# Nanobody variants against a mycobacterial DUF1643 protein

The target was a DUF1643 domain-containing protein from Mycobacterium.

Target sequence: MPDQLAIDVGSGAGAHISTCGTYRYRLWRQWDTTKPLLGWVMLNPATADAQTDDPTIRRCKGFARNWGYGGIVVRNLFALRSTAPAALDDHPAPIGPDNDTELMLCHEQPVTVMAWGAFAPRKRAQAVARLLWDNYTAHPDTGRLAVLGWTASRMPRHPLYVPAATEPEYCDQTELFDGG

Starting nanobody (VHH) sequence: QVQLQESGGGTVQPGGSLKLSCSAAPERFLLVAAMGWFRQAPGQEREFVAGINAGRGTTYYADSVKGRFTISRDNAMNAVYLQMNSVKAEDTAVYYCAASPLPGNLPRESSYLYWGQGTQVTVSS

Predicted complex (target, then binder):
Amino acid sequence: MPDQLAIDVGSGAGAHISTCGTYRYRLWRQWDTTKPLLGWVMLNPATADAQTDDPTIRRCKGFARNWGYGGIVVRNLFALRSTAPAALDDHPAPIGPDNDTELMLCHEQPVTVMAWGAFAPRKRAQAVARLLWDNYTAHPDTGRLAVLGWTASRMPRHPLYVPAATEPEYCDQTELFDGG
Amino acid sequence: QVQLQESGGGTVQPGGSLKLSCSAAPERFLLVAAMGWFRQAPGQEREFVAGINAGRGTTYYADSVKGRFTISRDNAMNAVYLQMNSVKAEDTAVYYCAASPLPGNLPRESSYLYWGQGTQVTVSS
Repeated sequence: MPDQLAIDVGSGAGAHISTCGTYRYRLWRQWDTTKPLLGWVMLNPATADAQTDDPTIRRCKGFARNWGYGGIVVRNLFALRSTAPAALDDHPAPIGPDNDTELMLCHEQPVTVMAWGAFAPRKRAQAVARLLWDNYTAHPDTGRLAVLGWTASRMPRHPLYVPAATEPEYCDQTELFDGG
Repeated sequence: QVQLQESGGGTVQPGGSLKLSCSAAPERFLLVAAMGWFRQAPGQEREFVAGINAGRGTTYYADSVKGRFTISRDNAMNAVYLQMNSVKAEDTAVYYCAASPLPGNLPRESSYLYWGQGTQVTVSS
């Protein structure tokens, strides 16, 4: 299996990308080392890389700064790097072999915000929500899951589709798993 | 288990001053979007005293303590303080530190995820 490459470009920015370049498992931005990092889980990586932010990453940084965090860590439902969501349906392995292992590190952050949007495939979204929930439950002194809100189809709202002043909501088991 | 620890409680004369401190253990939980102080006198509901948002440093105070109490945060020490000045007999209570890793309505108890065990403040002549 290809190893991840940790690419740290200084100023607290970097990413873990597969050796072949196909997958991005983690992206981080840290502007204040005396403060915690805010976790995010979104659909899949687009154009942001170790060095370059895209509009989604910039918005995630804005929320984190407003909430008193010193940085962000971004993970995804699918590690496949693509700007076209349809590629997730076409690729034989869009999740990436190391992505669930990466998602199980979410407890390292005191909060992980699920924010993958309305168009995430439901089975994958449910599997990841279960994985994240179980991970925090297994580490009860570490933190909680949150969302910026819920779409009509009960998917976590994407950070580009809510006002910058949006306050997050903690998740509970009923909201995540008891369909309604 | 996240542990918030209050210190600095004790006995103080009316009109005097006292400074409460709050820290977290394990130390990795010294982070938070919101910190607050609450208090509970015997036979009463716990009530909000003061709160602070970490990001903007915005503070909020219960009317009963405005102008007398000051909440502050020291990022280097990873601590939150409540400076209590011009104390009154009515300030006698167990004081609790509270914290949330997310922003929220500072006066509401449900906004806070972690709580300390409390420290007694007694105002007596």

The site on the target combined helix residues N66 and W67, strand residues V111, R144 and A146, and loop residues K35, P36, G68, Y69, P110, D141, T142, G143, E167, P168 and Y170. Numbering is sequential along each chain and follows no antibody scheme. All structures and binding outcomes described here were computed, and none was measured.

The starting nanobody engaged mainly through CDR3, whose residues 100 to 103 and L113 lay across the target's W67, Y69, V111, R144, P168 and Y170. From CDR1, R28 formed a salt bridge with target D141, and F29 rested against target D141 and T142. Each round made one change to the incumbent, the best design up to that point.

## Round 1: P103Y

P103Y, in CDR3, gave a poorer predicted binder than the starting design. The proline had rested against target W67 and P168, whereas the tyrosine variant could not be placed reliably on the target. Proline offers a compact nonpolar surface and restrains its own backbone, and tyrosine may have cost the loop both features.

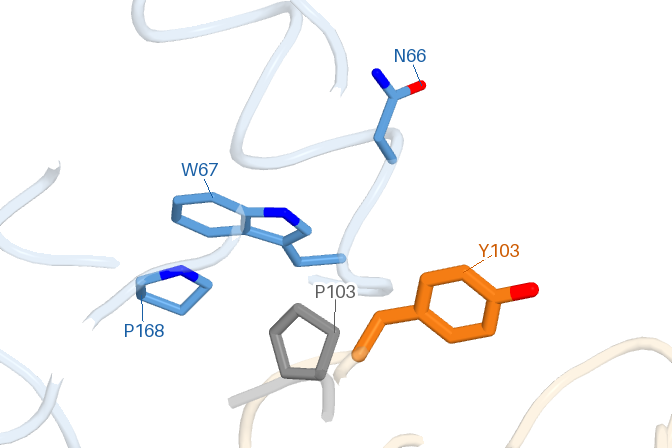
P103Y beside target N66, W67 and P168, with the old side chain gray, the new one orange and target residues blue. Throughout, dashed lines are the polar contacts of just the one model drawn; some don't hold up in repeat predictions, and the text doesn't count them.

## Round 2: F29G

The CDR1 change F29G came out about level in the prediction and was not kept. The phenylalanine had leaned on target D141 and T142, while glycine only grazed target P36 and P110 in a shifted pose. Binder L31 gained packing against target G68 and Y69, but binder R28 lost its salt bridge to target D141. The gains and losses plausibly cancelled.

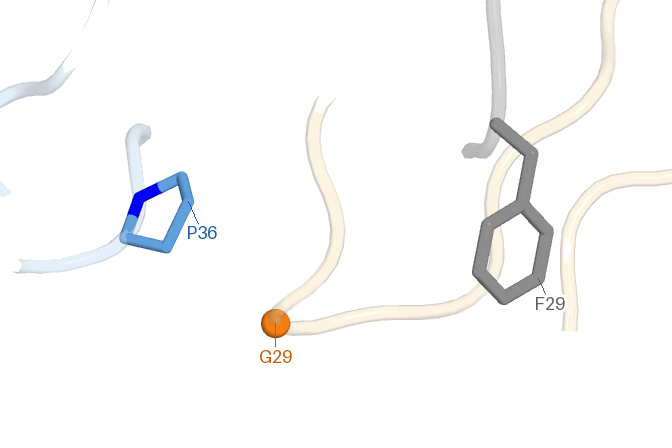
F29G near target P36, with the old binder superimposed on the new pose.

## Round 3: L113D

With L113D in CDR3, the variant came out behind in the prediction. Leucine had lain against target R144 and Y170, and the aspartate variant had no dependable binding geometry. An acid beside an arginine can look attractive, but the leucine was probably using the nonpolar surfaces of these two side chains, which a short, charged group covers poorly.

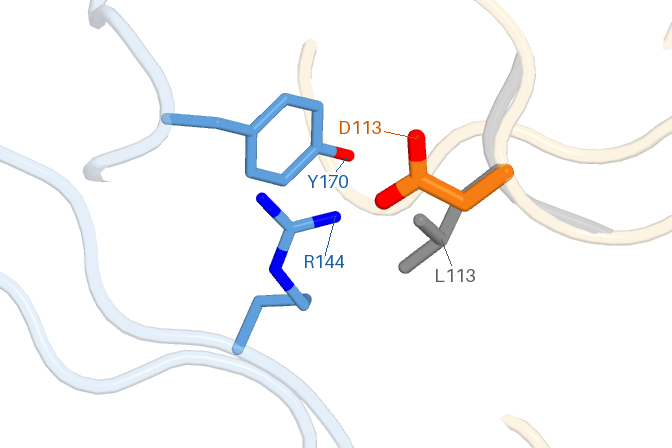
L113D with target R144 and Y170, the variant overlaid on the earlier design's pose.

## Round 4: P103W

Tryptophan at CDR3 position 103, P103W, made a poorer predicted binder. Proline's contacts with target W67 and P168 gave way to an uncertain placement. Tryptophan could in principle stack with the target's W67, but, as with tyrosine, the extra aromatic surface apparently did not compensate for losing proline.

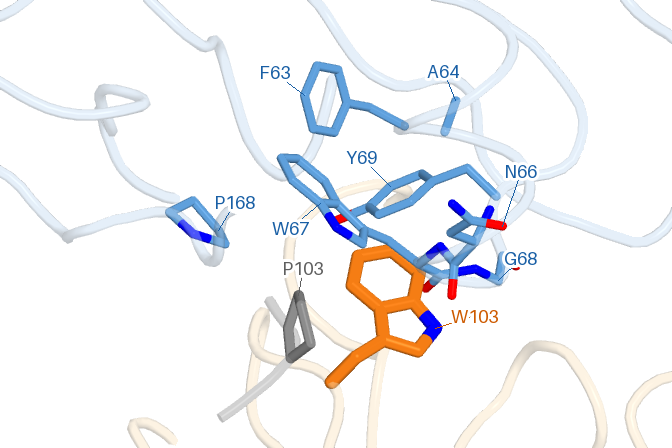
P103W overlaid on the earlier design's pose, among target residues including F63, N66, W67, Y69 and P168.

## Round 5: A33L

A33L, in CDR1, fell behind the incumbent in the prediction. Alanine had only brushed target W67, and with leucine the nanobody found no convincing position. A light contact need not mean there is a cavity to fill, and leucine may have been too long for the available space.

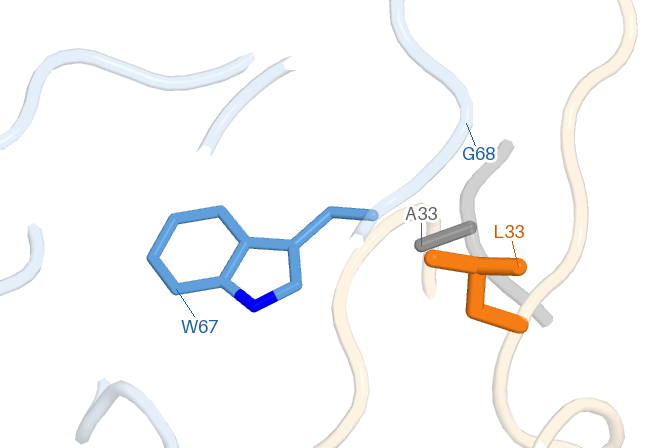
A33L next to target W67 and G68.

## Round 6: P103L

The CDR3 variant P103L was a poorer predicted binder, leaving the starting design as incumbent. Leucine kept a nonpolar side chain where proline had met target W67 and P168, yet the complex was poorly defined. Since aliphatic and aromatic replacements had both lost ground, the position seemed to depend on proline's small size or backbone restraint.

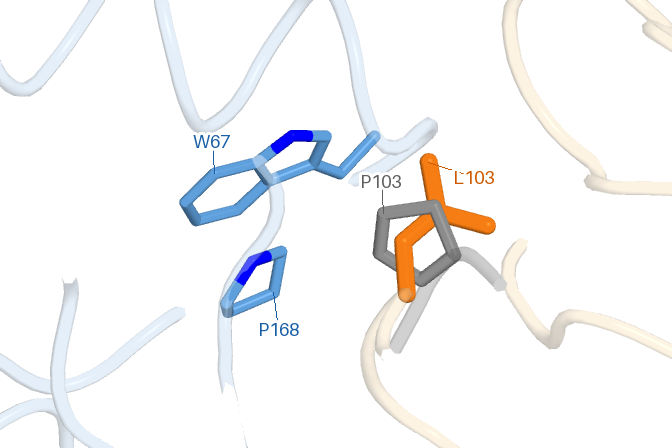
P103L alongside target W67 and P168.

## Round 7: G55V

G55V, in CDR2, gave a better predicted binder and became the incumbent. Glycine had skimmed target R65, N66, W67 and G68, whereas valine settled against G68. A target glycine leaves its backbone exposed, which likely suited a small, branched nonpolar partner.

Elsewhere, binder L31 gained packing with target Y69, binder R28 lost its salt bridge to target D141, and binder P103 lost its packing with target P168. Neither lost contact appeared to be essential.

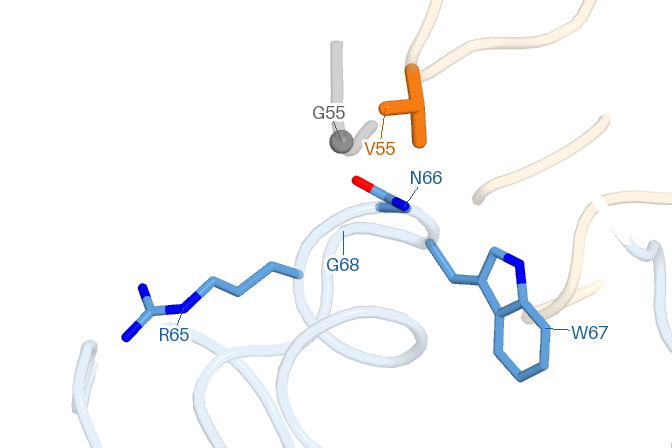
G55V facing target R65, N66, W67 and G68.

## Round 8: G104R

Made on the G55V incumbent, the CDR3 change G104R came out behind in the prediction. Glycine had made only glancing contact with target E167. Arginine might have paired with that acid, but no trustworthy complex emerged. Its bulk, or the loss of glycine's backbone freedom just after binder P103, may have outweighed any attraction.

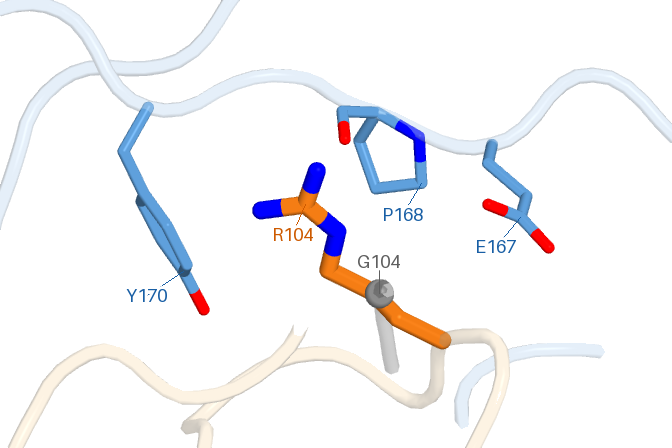
G104R near target E167, P168 and Y170.

## Round 9: A33V

The prediction was essentially unchanged by A33V in CDR1, so alanine stayed. Both side chains just reached target W67, and although binder P103 regained its packing with target P168, no clear benefit followed. Together with A33L, tested on the earlier incumbent, this suggested room for a modest increase in size but little more.

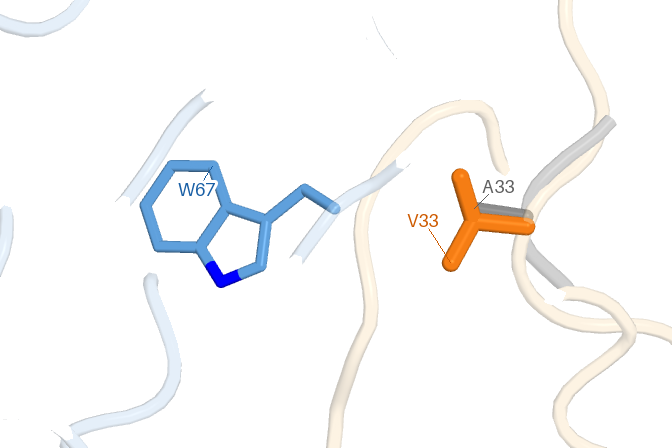
A33V beside target W67.

## Round 10: R28K

R28K, in CDR1, finished about even with the incumbent in the prediction and was not carried forward. By then the arginine made only marginal contact with target D141 and T142, and lysine held no consistent contact at all. With the salt bridge already gone, there was probably little to lose.

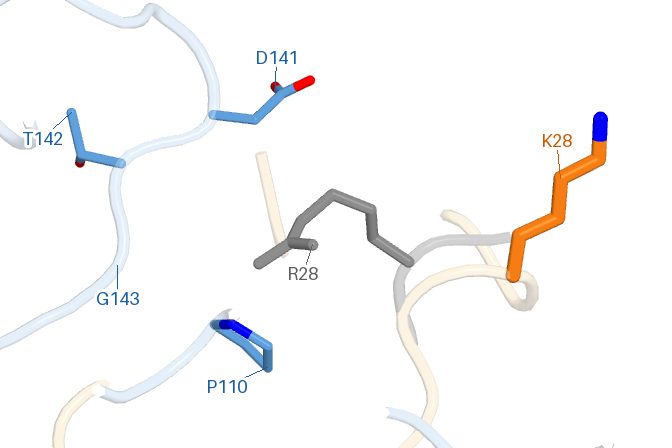
R28K with target P110, D141, T142 and G143.

## Round 11: S100Y

The CDR3 change S100Y produced a far poorer predicted binder. Serine had hydrogen-bonded to target Y170, and the variant could not be positioned with any certainty. Tyrosine also carries a hydroxyl, but at the far end of a rigid ring, so it likely both missed the bond and crowded the interface.

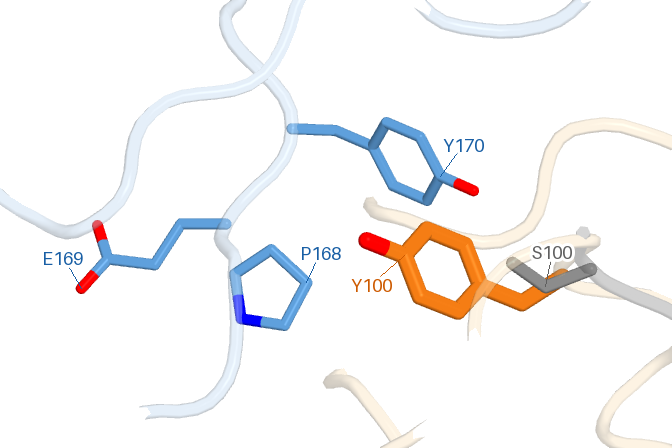
S100Y near target P168, E169 and Y170, the variant superimposed on the earlier design's pose.

## Round 12: L113A

L113A, in CDR3, came out far behind in the prediction. It removed most of the side chain that had covered target R144 and Y170, and no well-defined complex remained. Because alanine adds no charge, the result suggested that lost packing alone could account for much of the trouble with L113D.

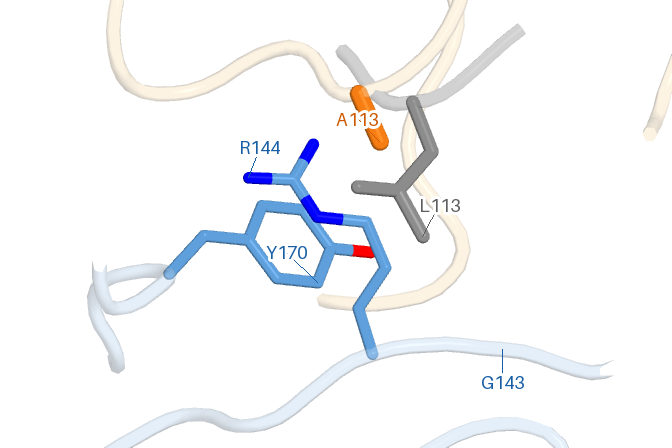
L113A opposite target G143, R144 and Y170.

## Round 13: L102F

With L102F in CDR3, the nanobody was a much poorer predicted binder. Leucine had nestled among target W67, V111, P168 and Y170 while making a backbone hydrogen bond to Y170. The phenylalanine variant had no reliable placement. This hydrophobic pocket seemed selective for shape, accepting a branched side chain more readily than a larger, flat ring.

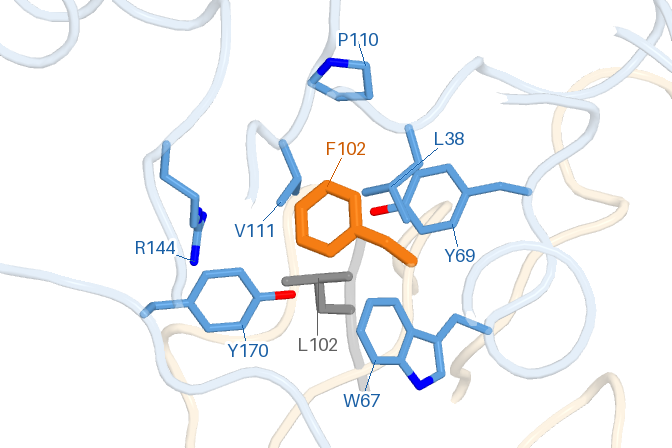
L102F among target residues including W67, Y69, V111 and Y170.

## Round 14: P101L

P101L, in CDR3, came out ahead in the prediction and joined G55V in the incumbent. Proline had made a backbone hydrogen bond to target Y69 and contacted target V111. Leucine kept both, and added packing with target P110 and a backbone hydrogen bond to target Y170.

Replacing proline frees a backbone NH and relaxes the local geometry, while leucine reaches farther across a nonpolar surface. Either effect could have contributed. The same substitution had done harm at binder position 103, so the two prolines evidently played different roles.

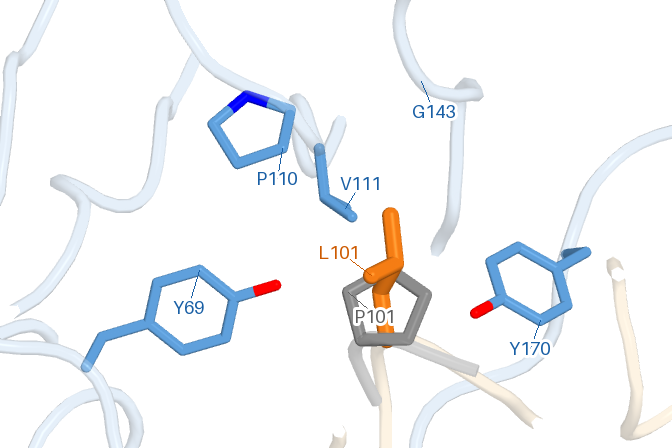
P101L with target Y69, P110, V111, G143 and Y170.

## Round 15: L113Y

The CDR3 variant L113Y fell far behind the new incumbent in the prediction. Leucine's packing with target R144 and Y170 was replaced by an unresolved binding mode. Tyrosine can stack with either residue in principle, but acidic, small and aromatic replacements had now all fared worse, pointing to a need for leucine's size and aliphatic shape.

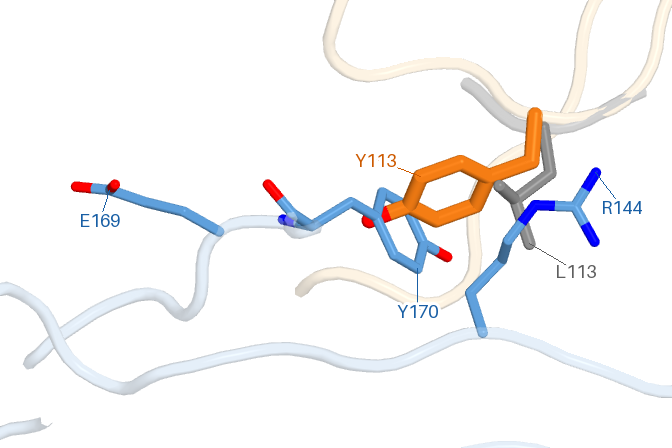
L113Y beside target R144, E169 and Y170, the variant overlaid on the earlier design's pose.

## Round 16: G104D

G104D, in CDR3, made a far poorer predicted binder. Glycine had sat just within reach of target E167 and P168, and the aspartate variant found no credible position. Repulsion from target E167 may have contributed, but arginine had also done poorly here. The simpler inference was that the loop needed glycine's small size or flexibility.

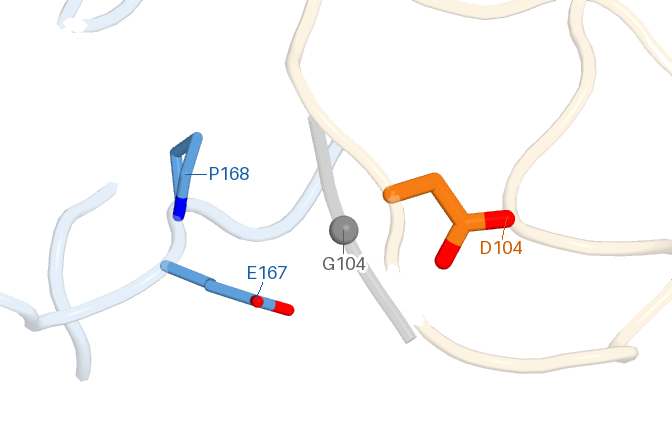
G104D next to target E167 and P168.

## Round 17: F29G

Made alongside G55V and P101L, the CDR1 change F29G came out far ahead in the prediction and was kept. The phenylalanine no longer held any persistent target contact, and glycine only brushed target P36 and P110. Binder V55 gained packing with target W67, while binder E27 came close to target D141, a normally unfavorable pairing of like charges.

These contacts did not fully explain so large a gain. In round 2 the same change had sacrificed existing interactions, whereas here glycine may have let CDR1 relax at little cost.

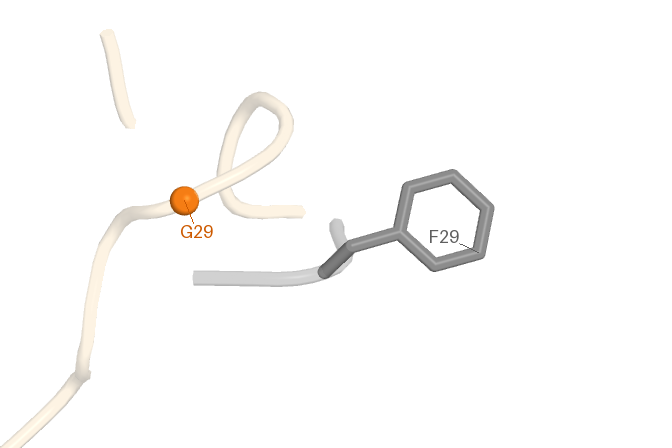
F29G, with the old binder superimposed on the new pose.

## The resulting design and what the target favored

The best design overall carried F29G, G55V and P101L. It was a far better predicted binder than the start, with a confidently modelled interface.

Final sequence: QVQLQESGGGTVQPGGSLKLSCSAAPERGLLVAAMGWFRQAPGQEREFVAGINAVRGTTYYADSVKGRFTISRDNAMNAVYLQMNSVKAEDTAVYYCAASLLPGNLPRESSYLYWGQGTQVTVSS

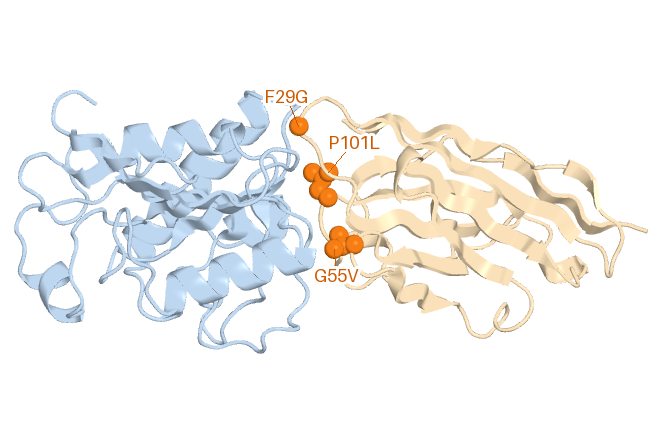
The whole final complex, with the target pale blue, the binder pale orange and the side chains that differ from the start as orange spheres.

The predictions favored an interface carried by CDR3. Binder S100 supplied a short hydrogen-bonding side chain for target Y170, and binder L101 combined backbone bonds to target Y69 and Y170 with packing against V111. Leucine was also preferred at binder position 102, in the pocket formed by target W67, V111, P168 and Y170, and at 113, against target R144 and Y170. Binder P103, on target W67, and the adjoining G104 were best left alone, probably because they shaped the loop.

Around that core, the predictions favored valine at binder position 55, against target W67 and G68, a small residue at 33, and glycine at 29 once V55 and L101 were present. Binder L30 covered target P110, binder L31 covered target P36, G68 and Y69, and framework Q1 made a backbone-to-backbone hydrogen bond with target D141, although none of these three was varied.

On the binder, the predictions argued against aromatic rings at 100, 102, 103 and 113, leucine at 33 or 103, either charge at 104, and alanine or aspartate at 113. The salt bridge to target D141 appeared dispensable. Above all, they favored closely fitted aliphatic side chains supported by backbone hydrogen bonds.